# Mutating a minibinder against an NLP/P60 protein from Pelosinus

The target was an NLP/P60 protein from Pelosinus: MTIEELIKQVGKPYEQLDSNGKALGCLLPIYLLYPHLPRFDWPDNLGEYMRDMFKKHLQKIELEDIKEGDLLLIRLPFGLVHPAVYIGNDEVIDCMVETSLQKSRLGIYSRIEGVFRCQM

The starting minibinder was: PAKMLRIRATDLESGKEYELSIPNEEKYANSTVFIQDPDDPESPAYGFRMKNGKLIISPLDKTGRLVPMSDDEAAKRFKIEILEQ

Predicted structure:
Amino acid sequence: MTIEELIKQVGKPYEQLDSNGKALGCLLPIYLLYPHLPRFDWPDNLGEYMRDMFKKHLQKIELEDIKEGDLLLIRLPFGLVHPAVYIGNDEVIDCMVETSLQKSRLGIYSRIEGVFRCQM
Amino acid sequence: PAKMLRIRATDLESGKEYELSIPNEEKYANSTVFIQDPDDPESPAYGFRMKNGKLIISPLDKTGRLVPMSDDEAAKRFKIEILEQ
């Protein structure tokens, strides 16, 4: 899927199932763009598993080198980890239960834990 | 209307103040700015967003869900001041 095709998915629900009938949750935009990344069962600490999965399967990128298609891990309160896709122009695609798949300005997020690039 | 809504939110229980810039364009409806007392990572956290011209304030629970908060509850929790650019 291209970035242009991902943007057209804005409005898709958090509960949207993948081709195997598994809900993707906050990782929905990541798996829409990169369907070959490994799946996981929802762990007790999703943030730690996302960090490990991104480190294992993606290339760490410096924030100043970010480009369209790169993935972000964003720190929210309580140590929560929130994934997003960078789409250029200070914009990301992300997803929460209450918002569904949506476009946001990157600049509203105060703490970015890391940027990652898929080599596929 | 301005593309960003700039506010000062005062938590009426703690007295803590937060200055926020919240996207105010329809294409960013539901874009959520999160706050929490930076000195207390266990303190209540809240998401602020604009939707249909209305400021929506929602507690963030520890599982990452935005919890409904009525307008009356929000007004008891936060004083909102709109800041001019």
């Amino acid at each position: 899927m291209t970035i242009e095709e991902l943007i057209k998915q804005v409005g898709k629900p958090y509960e949207q199932l993948d081709s195997n009938g598994k809900a993707l949750g906050c990782l929905l935009p990541i798996y829409l763009l990169y369907p070959h990344l490994p799946r996981f069962d929802w762990p007790d600490n999703l943030g730690e598993y996302m960090r490990d999965m991104f480190k294992k399967h993606l290339q760490k990128i410096e924030l100043e080198d970010i480009k369209e298609g790169d993935l972000l891990l964003i720190r929210l309160p309580f140590g929560l980890v929130h994934p997003a896709v960078y789409i250029g122009n200070d914009e990301v695609i992300d997803c929460m239960v209450e918002t569904s798949l949506q476009k946001s300005r990157l600049g509203i997020y105060s703490r970015i834990e890391g940027v990652f690039r898929c080599q596929m | 209307p301005a593309k960003m809504l700039r506010i000062r939110a005062t938590d009426l229980e703690s007295g803590k103040e937060y200055e926020l810039s919240i996207p105010n364009e329809e294409k960013y409806a539901n874009s959520t700015v999160f706050i929490q007392d930076p000195d207390d990572p266990e303190s209540p956290a809240y998401g602020f967003r604009m939707k249909n011209g209305k400021l929506i304030i929602s507690p963030l629970d520890k599982t990452g869900r935005l919890v409904p908060m009525s307008d009356d509850e929000a007004a008891k929790r936060f004083k909102i001041e709109i800041l001019e650019q």

Every structure and binding effect described here was predicted by computation rather than measured.

## 1. S31A

As a result of S31A, the binder gained predicted affinity. Its loop residue S31 had hydrogen-bonded to the target's S104 and the backbone of K103. Alanine gave up those bonds but kept a backbone hydrogen bond to Q102 and still rested against S104. Elsewhere, binder A2 reached target R105 and binder N30 reached target Q102, so the smaller side chain may have let the surfaces settle together. This variant became the running best.

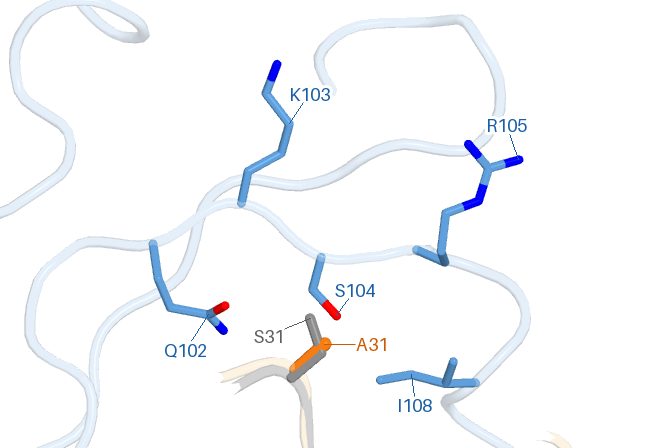
S31A near target Q102, K103 and S104, with the old side chain in gray, the new one in orange and target residues in blue. Each close-up shows one of several predicted models, with close polar atoms joined by dashes; only those that persist from model to model count as bonds in the text.

## 2. T63S

The T63S variant's predicted affinity stayed about level with the running best. Threonine and serine both only grazed target L80 from this loop position, suggesting that threonine's extra methyl group did little. The mutation was not kept.

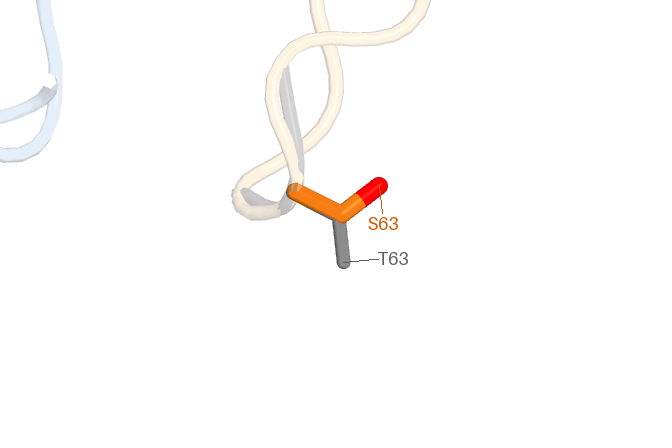
T63S, with no target residue close enough to be drawn.

## 3. I35A and R65K

With I35A and R65K, the binder was predicted to bind less strongly. Both are strand positions. I35 had only brushed target P77, whereas R65 had lain against V97 and formed a salt bridge with E98. Neither replacement held a steady target contact, and binder A2 lost target R105.

Lysine keeps the charge but lacks arginine's reach and flat tip, which may have mattered here, though shrinking I35 could also have loosened the fold. Both mutations were dropped.

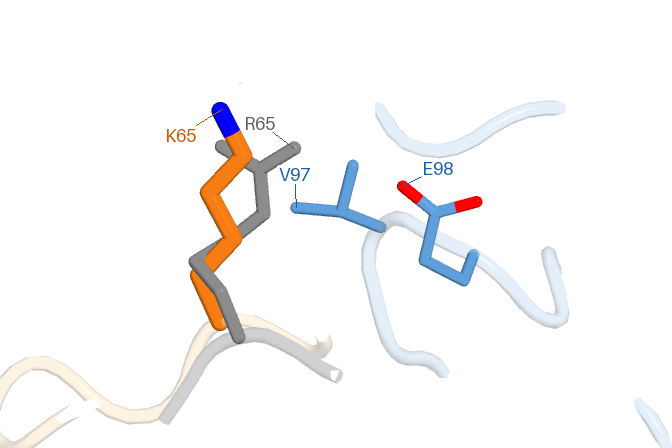
R65K beside target V97 and E98.

## 4. S43Q

Swapping in S43Q gave a far weaker predicted binder. The loop serine had made only glancing contact with target F78, yet the glutamine variant could not be placed reliably on the target. So faint a contact does not explain the loss. S43 stayed.

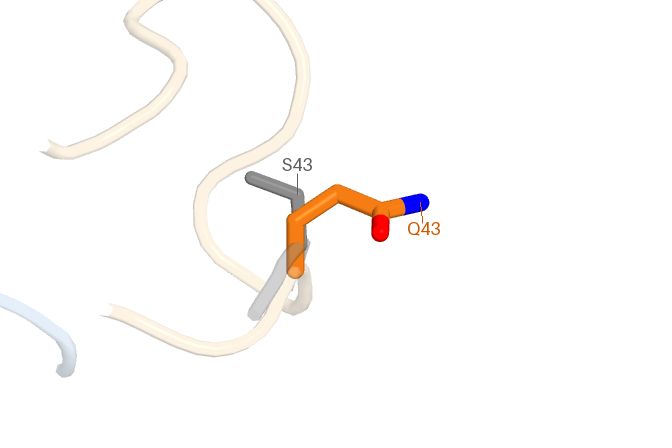
S43Q laid onto the earlier design's pose, with no target residue near enough to draw.

## 5. A31L

A31L brought a steep decline in predicted affinity from the running best. Alanine had sat against target S104 while its backbone bonded to Q102, but with leucine no dependable bound arrangement emerged. A backbone held so near the target probably leaves little room for a large side chain. A31 was retained.

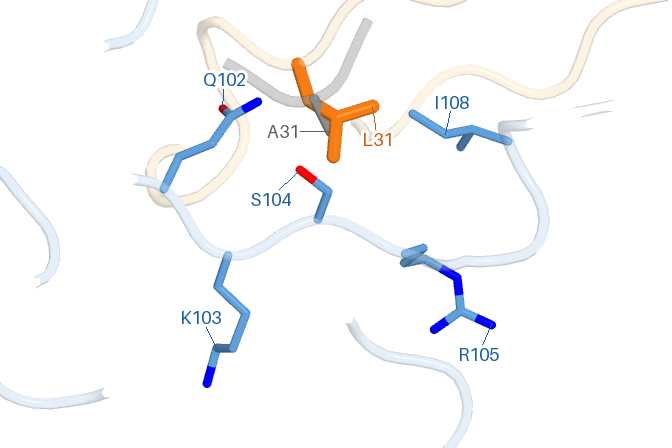
A31L among target Q102, K103, S104, R105 and I108.

## 6. A31I

As a result of A31I, much of the predicted affinity was lost. Isoleucine branches closer to the backbone than leucine does, but it too left the complex uncertain, where alanine had met target Q102 and S104. The likely problem in both cases was bulk, and alanine again stayed.

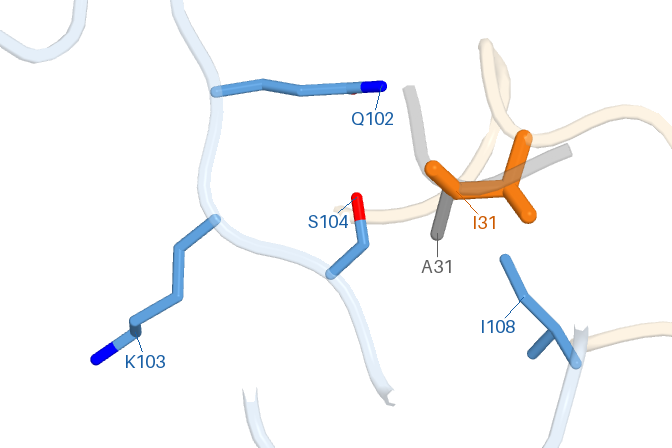
A31I among target Q102, K103, S104 and I108.

## 7. A45K

The A45K variant's computed affinity sank far below the running best. A45, on a binder strand, had nestled against target P77 and F78, and the lysine variant found no convincing way to dock. A long, charged side chain is probably a poor match for a spot where a methyl group meets nonpolar rings. The mutation was discarded.

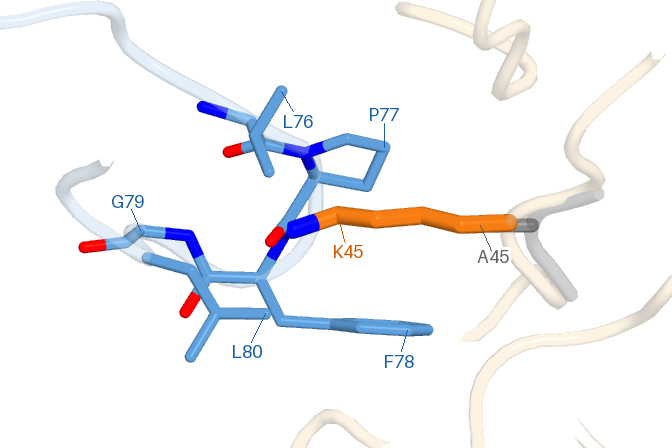
A45K laid onto the earlier design's pose, near target L76, P77, F78, G79 and L80.

## 8. P68E

With P68E, the binder was expected to bind about as strongly as before. Neither proline nor glutamate made lasting contact with the target from this loop, which may be why so large a chemical change was tolerated. The running best kept P68.

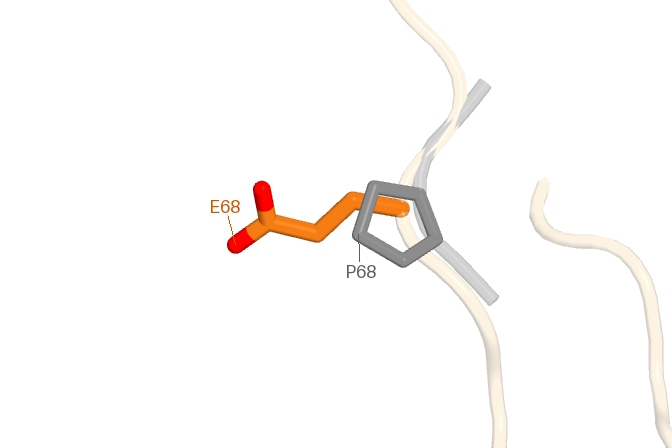
P68E, with no target residue within drawing range.

## 9. E26P and D61T

Swapping in E26P and D61T produced a stronger predicted binder. Loop position 26 had no steady target contact before or after, and strand position 61 continued to skim target F78 and L80. The gains came elsewhere: binder K27 formed a salt bridge with target E91, binder N30 hydrogen-bonded to the backbone of target T99, and binder L60 reached target F78.

Proline may have stiffened its loop in a useful shape, and threonine generally suits strands better than aspartate, but neither was tested alone. Both were carried into the new running best.

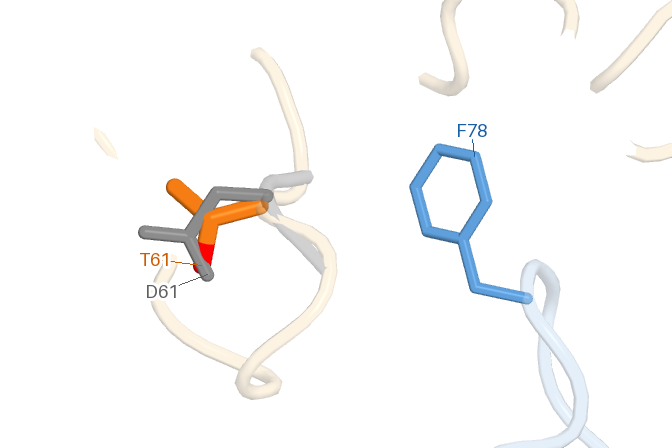
D61T near target F78.

## 10. R65Y and L66V

R65Y with L66V marked a large predicted decline from the running best. Tyrosine still leaned on target V97 but lost arginine's packing and salt bridge with E98. Next along the strand, L66 had packed against M96 and E98 and made a backbone hydrogen bond to E98, while valine scarcely reached that glutamate. Binder N30 also lost its bond to target T99.

Together the mutations seem to have undone this strand's hold on E98, and neither was kept.

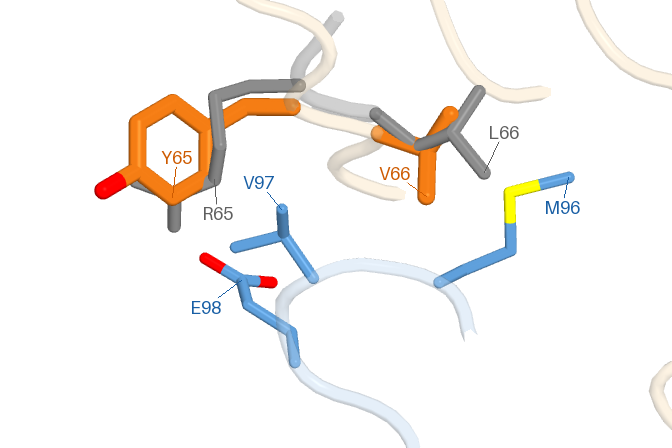
R65Y and L66V beside target M96, V97 and E98.

## 11. K27H and E42L

As a result of K27H and E42L, modelled affinity fell sharply. Both sit in binder loops. Histidine, shorter than lysine and usually neutral, lost the salt bridge to target E91 and only brushed K103. Position 42 grazed target F78 with either side chain, and binder P23 lost contact with target R105.

The missing salt bridge plausibly contributed, but its effect cannot be separated from that of E42L. The pair was set aside.

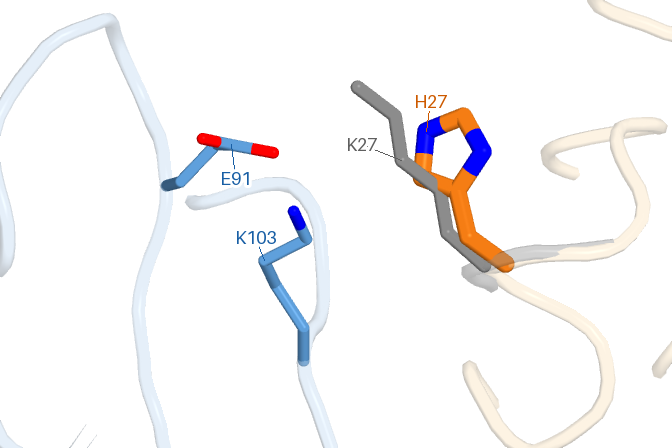
K27H near target E91 and K103.

## 12. L60F

The L60F variant's predicted affinity held roughly level with the running best. From its strand, leucine already covered target P77, F78 and L80, and phenylalanine added L76. This nonpolar patch apparently had room for an aromatic ring, but the wider contact brought no clear benefit, so L60 remained.

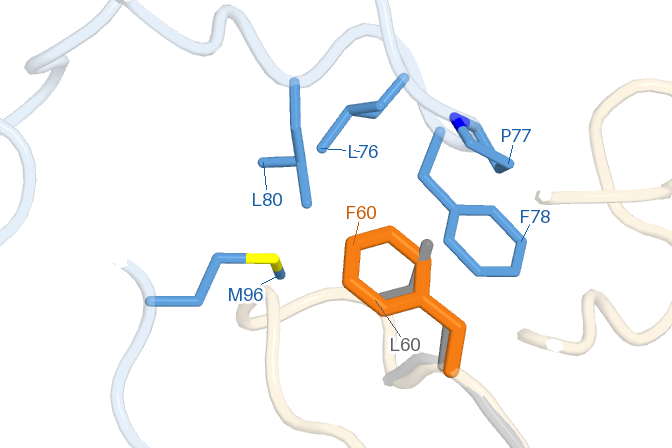
L60F with target L76, P77, F78, L80 and M96.

## 13. K27R and L66K

With K27R and L66K, the binder was predicted to bind far less strongly. Arginine preserved the salt bridge to target E91 but put its positive charge near that of target R105. Lysine preserved leucine's contacts with M96 and E98, including the backbone bond. However, binder R65 stopped packing against target V97 and E98, and binder N30 lost its bond to target T99.

Charge repulsion, disturbed neighbors or both could account for the result. Neither mutation went forward.

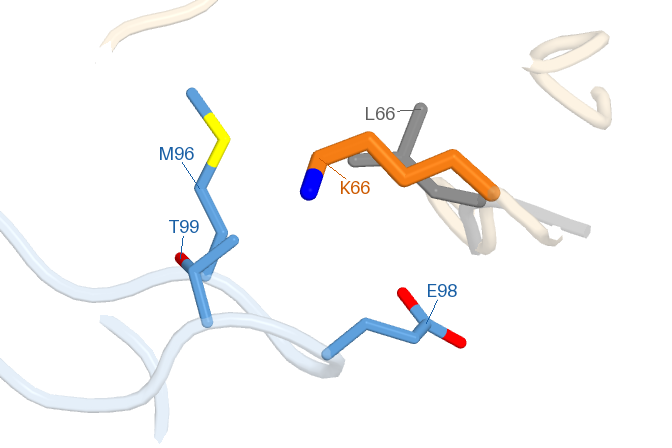
L66K beside target M96, E98 and T99.

## 14. A2V

Swapping in A2V left predicted binding much like that of the running best. Alanine and valine both rested against target R105, so this loop near the start of the binder seemed to accept extra bulk without profiting from it. A2 stayed.

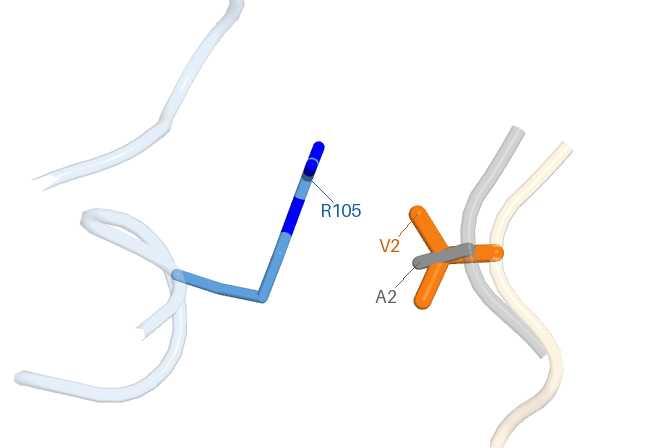
A2V next to target R105.

## 15. K27V and R65Y

For K27V with R65Y, the prediction was a decline from the running best. Valine touched target K103 in place of lysine's salt bridge to E91, and tyrosine again kept V97 while losing E98. The bond from binder N30 to target T99 also disappeared.

Uncharged packing apparently could not replace the pairing with these target glutamates, though each mutation's share is unknown. Both were dropped.

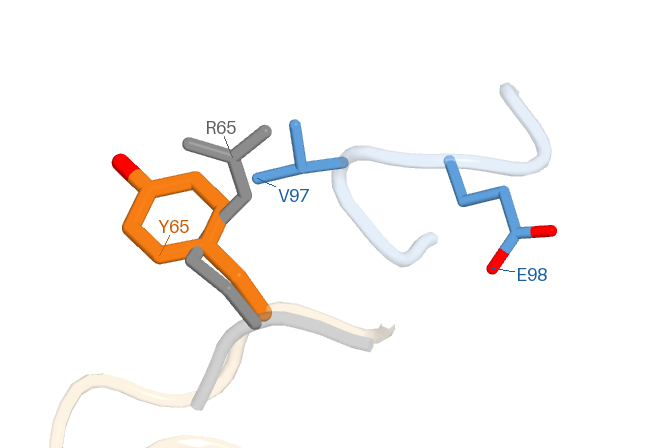
R65Y near target V97 and E98.

## 16. K62Y

As a result of K62Y, predicted affinity dropped a long way. The loop lysine had lain against target F78, and the tyrosine variant had no trustworthy placement on the target. Lysine's flexible chain may fit where a rigid ring cannot, but without a reliable structure that remains a guess. K62 was retained.

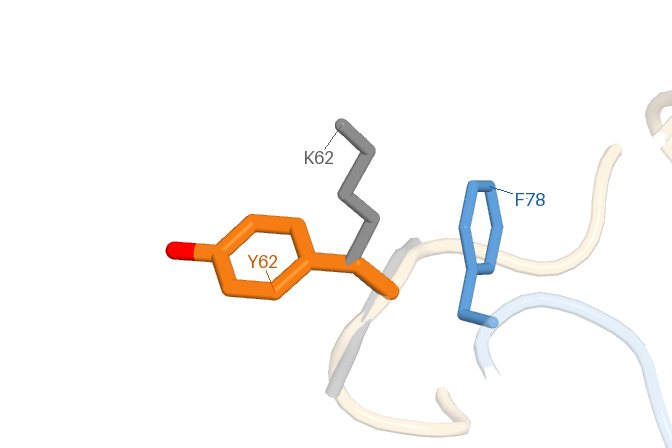
K62Y beside target F78.

## 17. T61A

The T61A variant's computed affinity stayed close to the running best. Alanine, like threonine, made only slight contact with target F78 and L80. This suggests that the gain in variant 9 did not need threonine specifically, and may have come from P26, from removing the aspartate, or from both. T61 stayed.

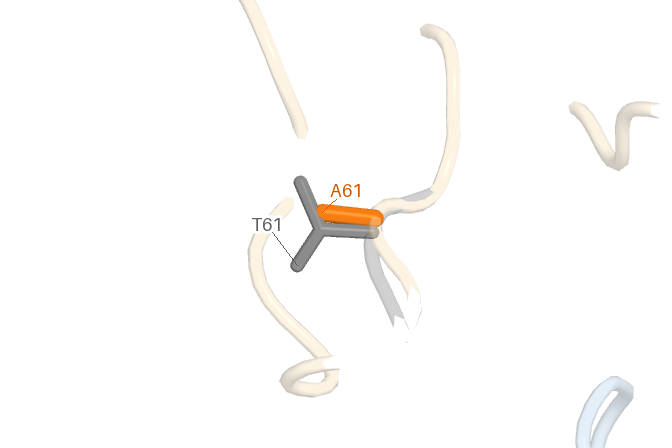
T61A, with no target residue close enough to show.

## 18. K27D and F34Y

With K27D and F34Y, the binder was expected to bind much less strongly. Reversing the charge at position 27 traded the salt bridge with target E91 for one with K103, and binder Y28 stopped packing against E91. On its strand, F34 had touched target L76, P77, M96 and Y109, and tyrosine kept all but M96.

The new charge pair may have shifted the loop, or the added hydroxyl may have suited a largely nonpolar site poorly. Neither mutation was kept.

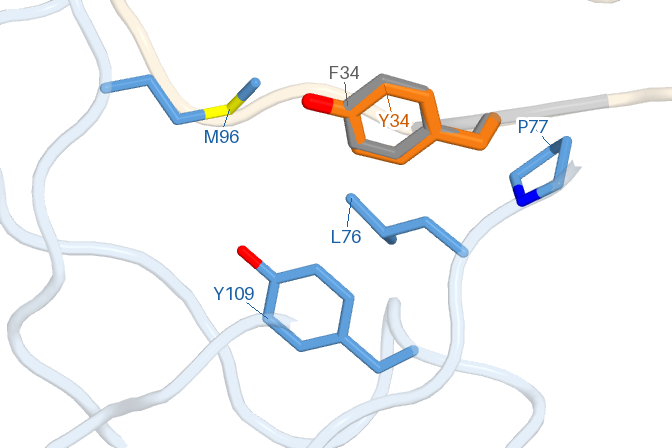
F34Y among target L76, P77, M96 and Y109.

## The overall best

Variant 9, carrying S31A, E26P and D61T, was the best design. It was predicted to bind far better than the starting minibinder, and its interface was modelled with confidence.

Its sequence was: PAKMLRIRATDLESGKEYELSIPNEPKYANATVFIQDPDDPESPAYGFRMKNGKLIISPLTKTGRLVPMSDDEAAKRFKIEILEQ

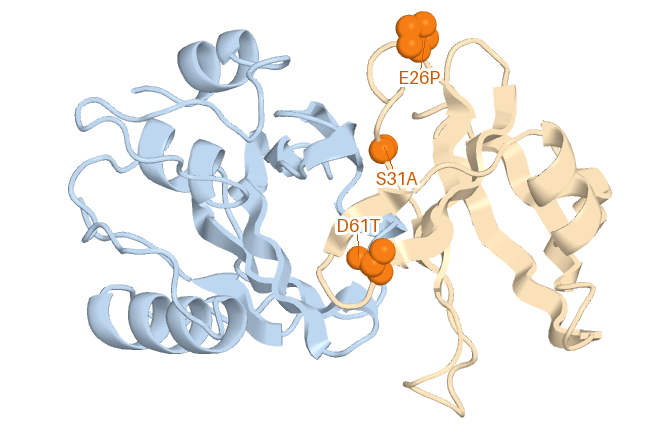
The whole final complex, with the target in pale blue, the binder in pale orange and side chains that differ from the start as orange spheres.

## What this target wants from a binder

The predictions favor nonpolar cover for the target's L76, P77, F78 and L80, supplied by binder F34, A45 and L60, with K62 lying against F78. Position 60 accepted leucine or phenylalanine, while 45 appeared to need something small and uncharged.

They also favor positive partners for the target's glutamates, with binder K27 facing E91 and binder R65 facing E98. Beside these, the binder's Y28 provided an aromatic ring and hydrogen bonds to target E91 and R105, and its L66 provided nonpolar contact with target M96 and a backbone bond to E98. Every variant altering 27, 65 or 66 fared worse, although each carried two mutations.

Near target T99 to S104, the models prefer a close-fitting binder loop, with polar N30 and a small alanine at 31. They argue against bulk at 31, lysine at 45, tyrosine at 62 and, for reasons the contacts leave unclear, glutamine at 43.